# Ranking mutations in a minibinder against a glutaredoxin domain-containing protein

Target, a glutaredoxin domain-containing protein or one domain of it: MNRIKVYTKDMCQACKMAKRVLTEGGVSFDEVFVDVHNDTETVEMLRLAGFRSFPVVMLDEDFDTAISGFHPPRLKAFIETVKEEA

Starting minibinder, 65 residues: PNLSTVLIIVITKITLILIRTRRVIQKVKEKGLAGTRAGRESIKQARRMAEYIIRKALKELREAQ

Predicted starting complex, target first:
């Protein structure tokens, strides 16, 4: 399993941009597609966890440092961490 | 907010997340996916998210004291 996990939804430009940053950064990631129209439980659990926008990007399943939305500087910090520890 | 109000909020959050986690597990079982890697990962993710939400809620309670 990859260290980086990306929660995505359909028709999500920010999700595409985040994945592009990760790919161009040379790191692998696991994508978790969320069917926001039918999987209301996962959507509501994400909201309860404090994540209000897709994508949600985690390193090592760490919810405390998870990124909600498209944040290139924070994505790059994850990339650097993975590369340093490889 | 006073201690009684914080306690009600925390209990409500924990109750809601336990109900929603159970529903995720039930849906995986209803789709026949419980024995698959994808189904096991969905359940694991729901449990880890629930643990985080509960930990956050309990922290709020401790800080209200």
């Amino acid at each position: 399993m990859n260290r980086i996990k990306v929660y995505t939804k359909d028709m999500c430009q920010a999700c595409k941009m985040a994945k592009r940053v990760l790919t161009e950064g040379g790191v692998s990631f696991d994508e978790v597609f969320v069917d926001v129209h039918n999987d209301t439980e996962t959507v509501e659990m994400l909201r309860l966890a404090g994540f209000r926008s897709f994508p949600v990007v985690m390193l090592d399943e760490d919810f405390d440092t998870a990124i909600s939305g498209f944040h290139p500087p924070r994505l790059k910090a994850f990339i650097e961490t993975v590369k340093e520890e490889a | 907010p006073n201690l009684s109000t914080v306690l009600i909020i925390v209990i409500t959050k924990i109750t809601l997340i336990l109900i929603r986690t159970r529903r995720v597990i039930q849906k995986v079982k209803e789709k026949g996916l419980a024995g698959t890697r994808a189904g096991r990962e969905s359940i694991k993710q729901a449990r880890r998210m629930a643990e985080y939400i509960i930990r956050k809620a309990l922290k709020e309670l401790r800080e209200a004291q």

The site centered on a target helix bearing the nonpolar residues M45, L46, L48 and A49, with F63 in a nearby loop. Acidic target residues bordered this patch: E41 and E44 on the helix, E61 and D64 on the loop. The binder lay against it with two helices.

All structures and outcomes here were computed by a predictive model, not measured in an assay. Each candidate carried one mutation and was compared with the incumbent, the best design up to that point.

## 1. K44->N

Asparagine at position 44, on binder helix 2, scored about level with the starting design, which remained the incumbent. Neither the lysine nor its shorter, neutral replacement kept a steady contact with the target, so there was apparently little to gain or lose.

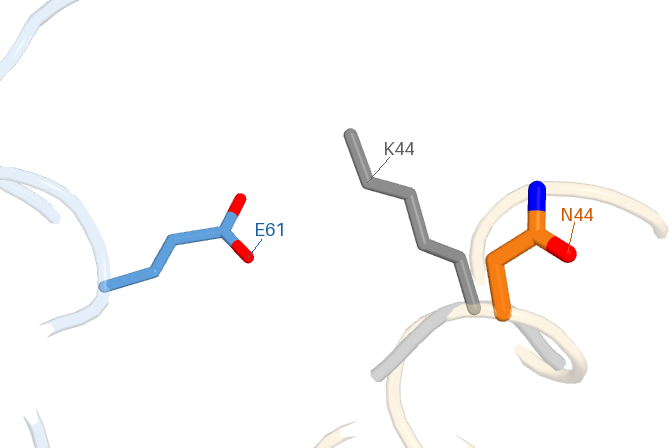
K44->N near target E61, with the old side chain in gray, the new one in orange and the target residue in blue. These views use one predicted model apiece and draw its polar contacts as dashes; only those that persist from model to model count as bonds in the text.

## 2. T21->W

Placing tryptophan at position 21 of helix 1 left the ranking essentially unchanged, and the mutation was not kept. Threonine had only grazed target M45, and tryptophan found no lasting partner. A large hydrophobic side chain near a hydrophobic patch does not necessarily pack against it.

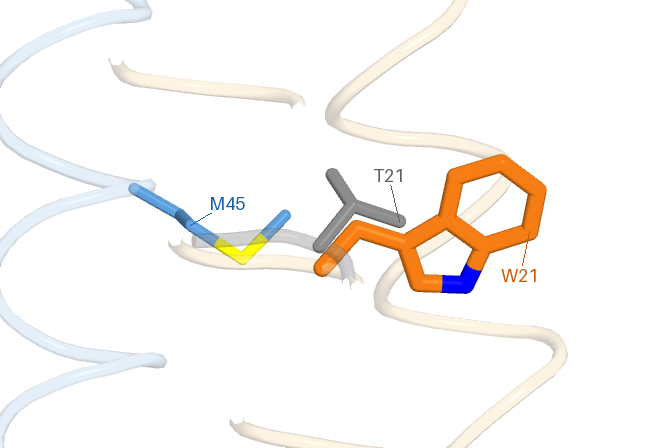
The binder's T21->W mutation beside target M45.

## 3. K56->G

The candidate with glycine at position 56 of helix 2 ranked lower than the incumbent. K56 had merely brushed target A49 and G50, yet without it the binder could not be placed reliably. Such light contacts hardly explain the result. Glycine tends to destabilize helices, so the cost may have been structural.

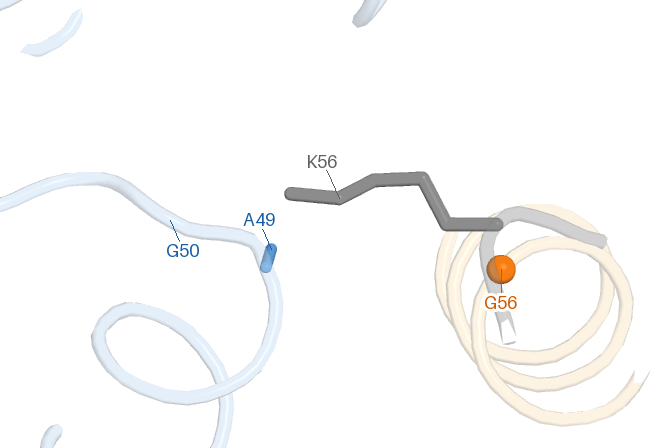
K56->G, shown with A49 and G50 of the target.

## 4. A50->V

Exchanging alanine for valine on helix 2 was predicted to impair binding. A50 had been in marginal contact with target M45, and the valine candidate had no dependable bound arrangement. Valine is bulkier and less suited to a helix, so crowding or helix strain is a plausible cause.

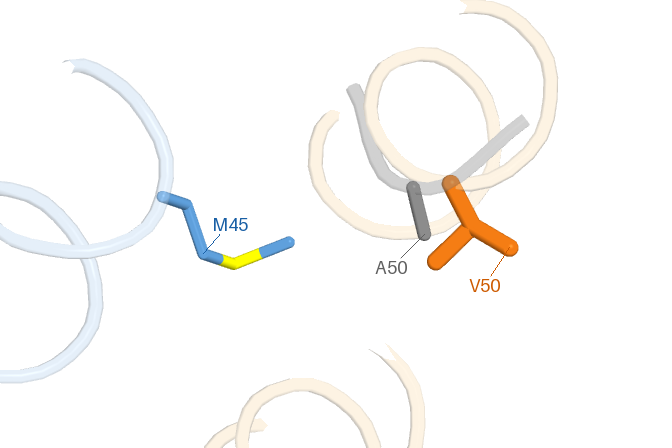
A50->V on the binder, next to target M45.

## 5. R48->K

Lysine in place of arginine on helix 2 made no appreciable difference, and R48 stayed. Both side chains lay against target E61 and formed a salt bridge with it, suggesting that either positive group could serve. In the lysine candidate, the binder's own E41 also came close to the similarly charged target E61.

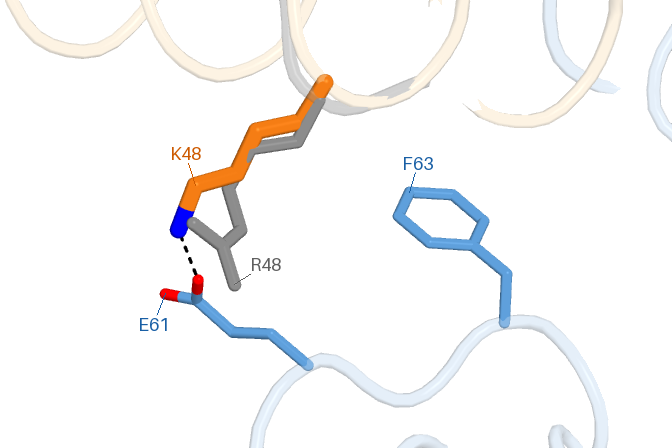
R48->K with target residues E61 and F63.

## 6. Y52->I

With isoleucine at position 52 of helix 2, the design scored below the incumbent. The tyrosine had rested against target A49, F63 and D64, spanning the helix and the loop, whereas the mutant's placement was uncertain. A short, branched side chain probably could not cover the same surface as the ring.

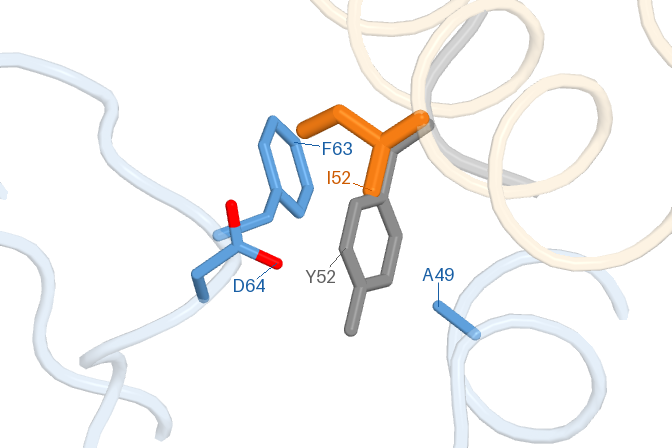
The Y52->I variant laid onto the earlier design's pose, with target A49, F63 and D64.

## 7. R55->K

Changing arginine to lysine at position 55 of helix 2 produced neither a clear predicted gain nor a loss, so the incumbent stood. The salt bridge to target D64 survived the exchange. Here the charge seemed to matter more than the group carrying it.

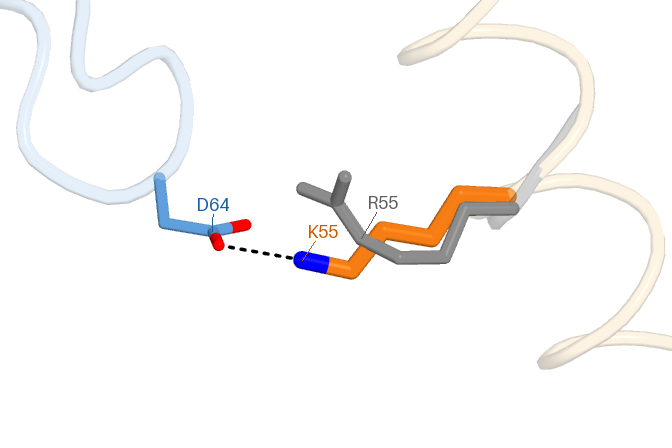
R55->K alongside target D64.

## 8. V24->L

Leucine at position 24 of helix 1 ranked about even with valine and was not adopted. Each packed against target E41. The extra carbon brought no new partner within reach, which may be why the two were interchangeable.

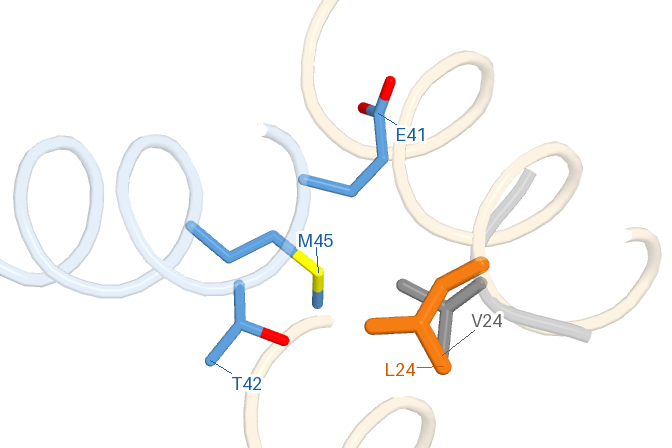
V24->L with E41, T42 and M45 of the target.

## 9. R20->L

Replacing arginine with leucine on helix 1 was predicted to boost binding greatly, and this candidate became the incumbent. R20 had packed against target E41, E44 and M45 and formed a salt bridge with E41. Leucine gave up the bridge but kept those packing partners, probably offering a better match to the methionine and the carbon stems of the glutamates.

Contacts also appeared elsewhere. Binder K27 formed its own salt bridge with target E41 and a hydrogen bond to the backbone of target N38, while binder K56 hydrogen-bonded to the backbone of target A49. Part of the benefit may thus have come from better seating of both helices.

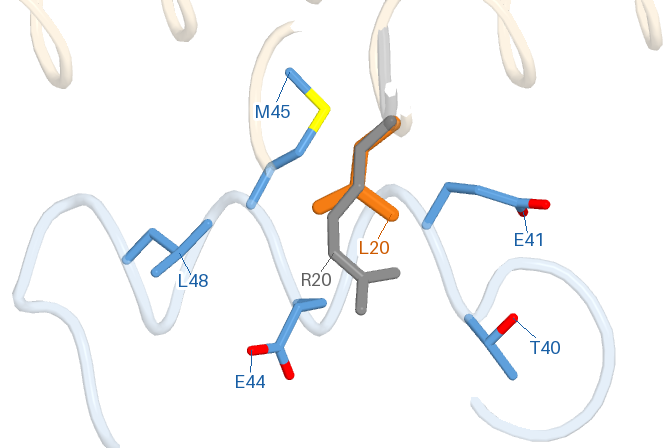
R20->L among target residues T40, E41, E44, M45 and L48.

## 10. I17->M

Methionine at position 17 of helix 1, tried in the design now carrying L20, brought a predicted loss. In that incumbent, I17 packed against target M45. Methionine reached target L48 as well, and binder Y52 gained a hydrogen bond to target D64. However, binder R55 lost its salt bridge to D64, and binder K56 its hydrogen bond to the target A49 backbone. The added packing may have come at the expense of helix 2's fit.

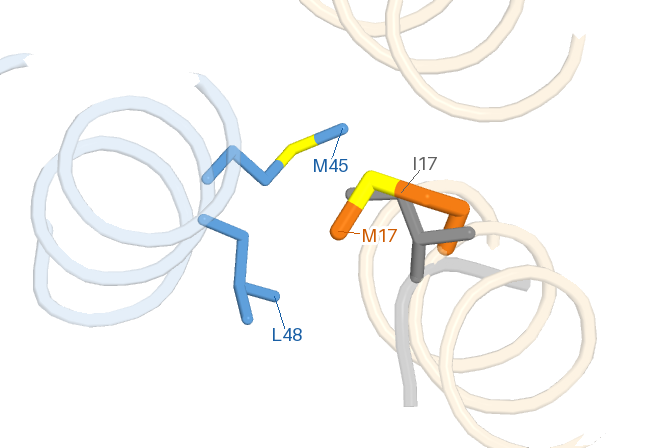
I17->M beside target M45 and L48.

## 11. Y52->I

Isoleucine at position 52, this time alongside L20, ranked far lower than the incumbent. Of the tyrosine's target partners A49, F63 and D64, it retained only F63. Binder M49 picked up a contact with target Y7, but the salt bridge from binder R55 to target D64 disappeared. The result reinforced the idea that the ring's breadth mattered.

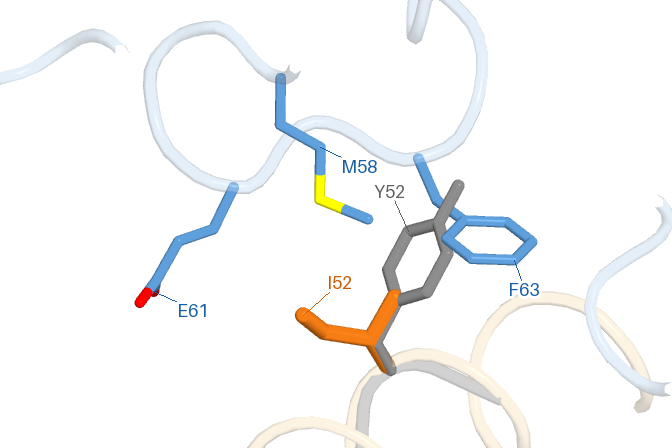
Y52->I with the old binder laid onto the new pose, showing target M58, E61 and F63.

## 12. L16->H

Histidine at position 16 of helix 1 scored on a par with leucine, which was retained. L16 lay against target L48, and histidine kept that contact while also touching target E44. The position appeared to tolerate a more polar side chain without profiting from the additional neighbor.

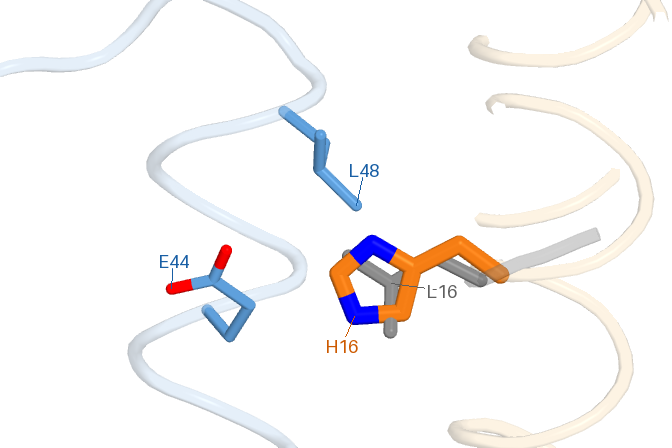
L16->H near E44 and L48 of the target.

## 13. L20->K

Lysine at position 20 was predicted to diminish binding sharply. It still packed against target E44 and M45, but no longer against target E41. Binder K27 lost its packing on that glutamate and its hydrogen bond to the target N38 backbone, and binder A46 parted from target M45. With arginine and lysine both far below leucine, this position evidently preferred a nonpolar side chain despite the acids around it.

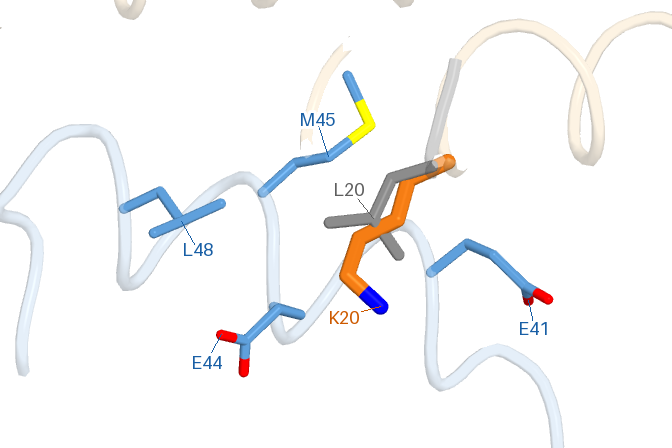
L20->K with target E41, E44, M45 and L48.

## 14. Y52->M

A large predicted loss followed the substitution of methionine at position 52. The new side chain touched target E61 and F63 instead of A49, F63 and D64, and contacts changed along helix 2. Binder I53 traded target L48 for F63, binder M49 lost F63, and binder K59 replaced R55 in the salt bridge to target D64. Since neither isoleucine nor methionine could stand in for tyrosine, hydrophobicity alone seemed insufficient.

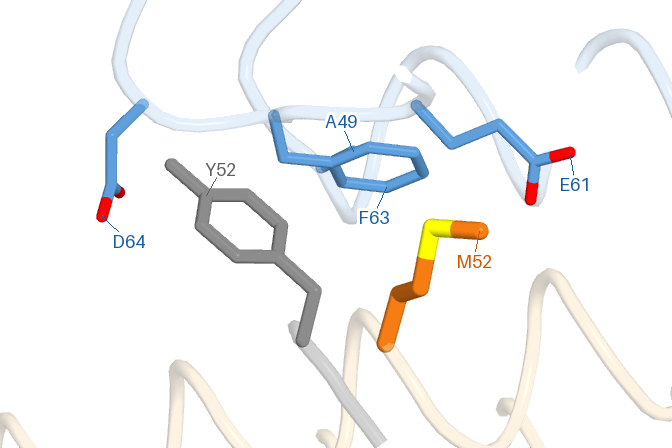
Y52->M amid target residues A49, E61, F63 and D64.

## 15. K44->R

Arginine at position 44 of helix 2 scored above the incumbent and was carried forward with L20. Where lysine had scarcely reached target E61, arginine formed a salt bridge, and binder R48 added a hydrogen bond to the E61 backbone. These contacts apparently outweighed the arginine's closeness to the positive target K5. Its long reach and broad charged tip may have supplied what lysine, and earlier asparagine, had not.

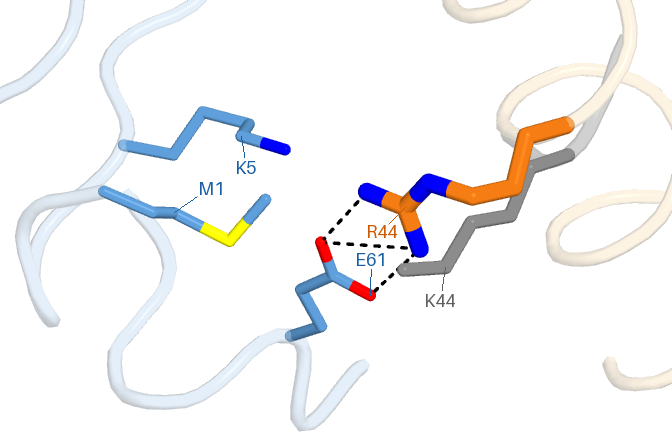
K44->R with M1, K5 and E61 of the target.

## 16. E30->R

Reversing the charge at position 30 of helix 1 hardly moved the ranking, and the incumbent kept its glutamate. Neither residue engaged the target consistently. Extra positive charge seemed of little use without an acidic partner in range.

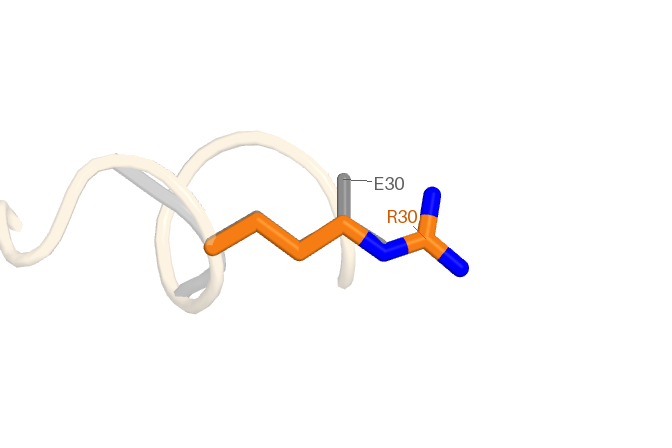
E30->R on the binder, with no target residue close enough to be drawn.

## 17. I53->F

The candidate bearing phenylalanine at position 53 of helix 2 scored far below the incumbent. I53 had nestled against target M45, L48 and A49, in the middle of the nonpolar patch. No trustworthy binding geometry emerged for the mutant, so the cause is uncertain, but the rigid ring may have been too large for the space.

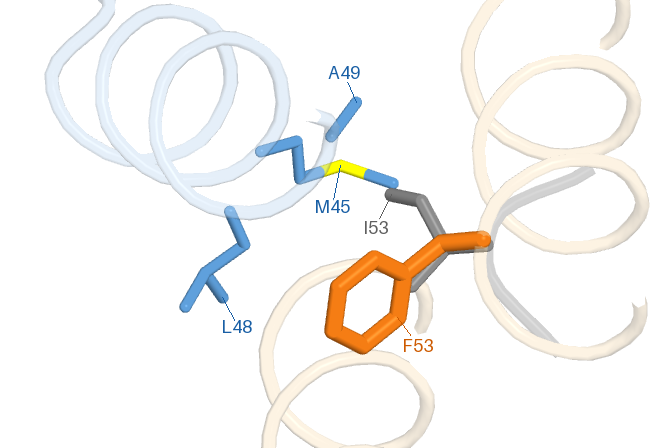
I53->F next to target M45, L48 and A49.

## 18. S42->K

Substituting lysine for serine on helix 2 was predicted to improve binding, making this candidate the incumbent. S42 had made no persistent contact with the target. Lysine formed a salt bridge with target D39 and a hydrogen bond with target T42, its length presumably spanning a gap that serine could not.

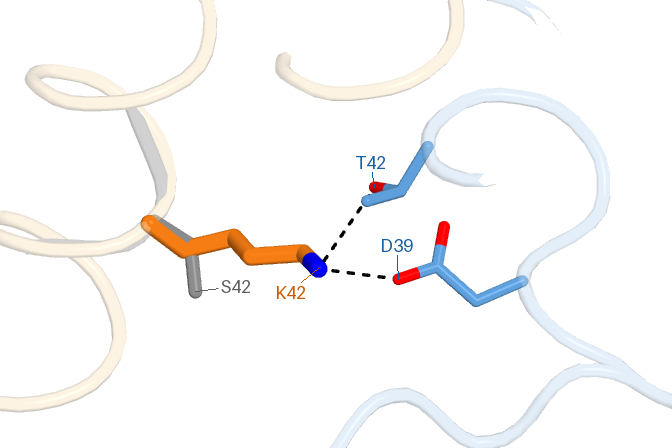
S42->K with target D39 and T42.

## The best design

The top-ranked design combined R20->L, K44->R and S42->K. It scored far above the start, and its interface was predicted with confidence.

Final sequence: PNLSTVLIIVITKITLILILTRRVIQKVKEKGLAGTRAGREKIRQARRMAEYIIRKALKELREAQ

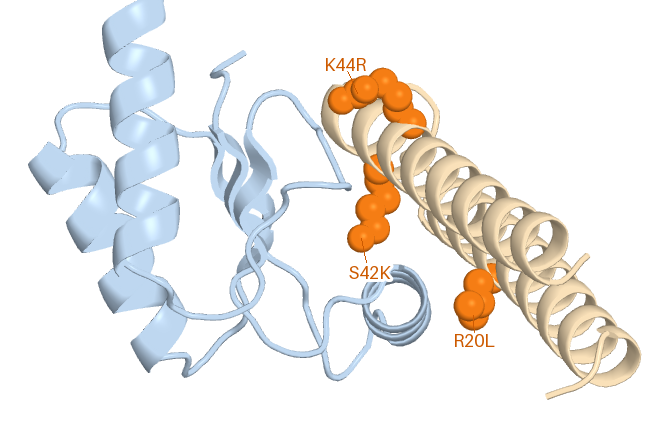
The whole final complex, with the target in pale blue, the binder in pale orange and the side chains that differ from the start as orange spheres.

## What this target wants from a binder

At the center, the predictions favored closely fitting nonpolar side chains. Binder I17, L20, M49 and I53 gathered around target M45, with M49 extending to target L46 and F63, and I53 to target L48 and A49. Leucine was strongly preferred to a positive residue at binder position 20. At position 52, tyrosine, which packed against target A49 and F63 and hydrogen-bonded to target D64, outranked both nonaromatic replacements.

At the rim, the predictions favored long, positive side chains within reach of a particular target acid. Binder K27 paired with target E41, K42 with target D39, R44 and R48 with target E61, and R55 with target D64. Lysine did about as well as arginine at binder positions 48 and 55, whereas position 44 favored arginine.

The changes to avoid, by these predictions, were positive charge at binder position 20, loss of the ring at 52, methionine at 17, valine at 50, phenylalanine at 53 and glycine at 56. Adding bulk at 21 or positive charge at 30, where the new side chain found no steady partner, offered no predicted benefit.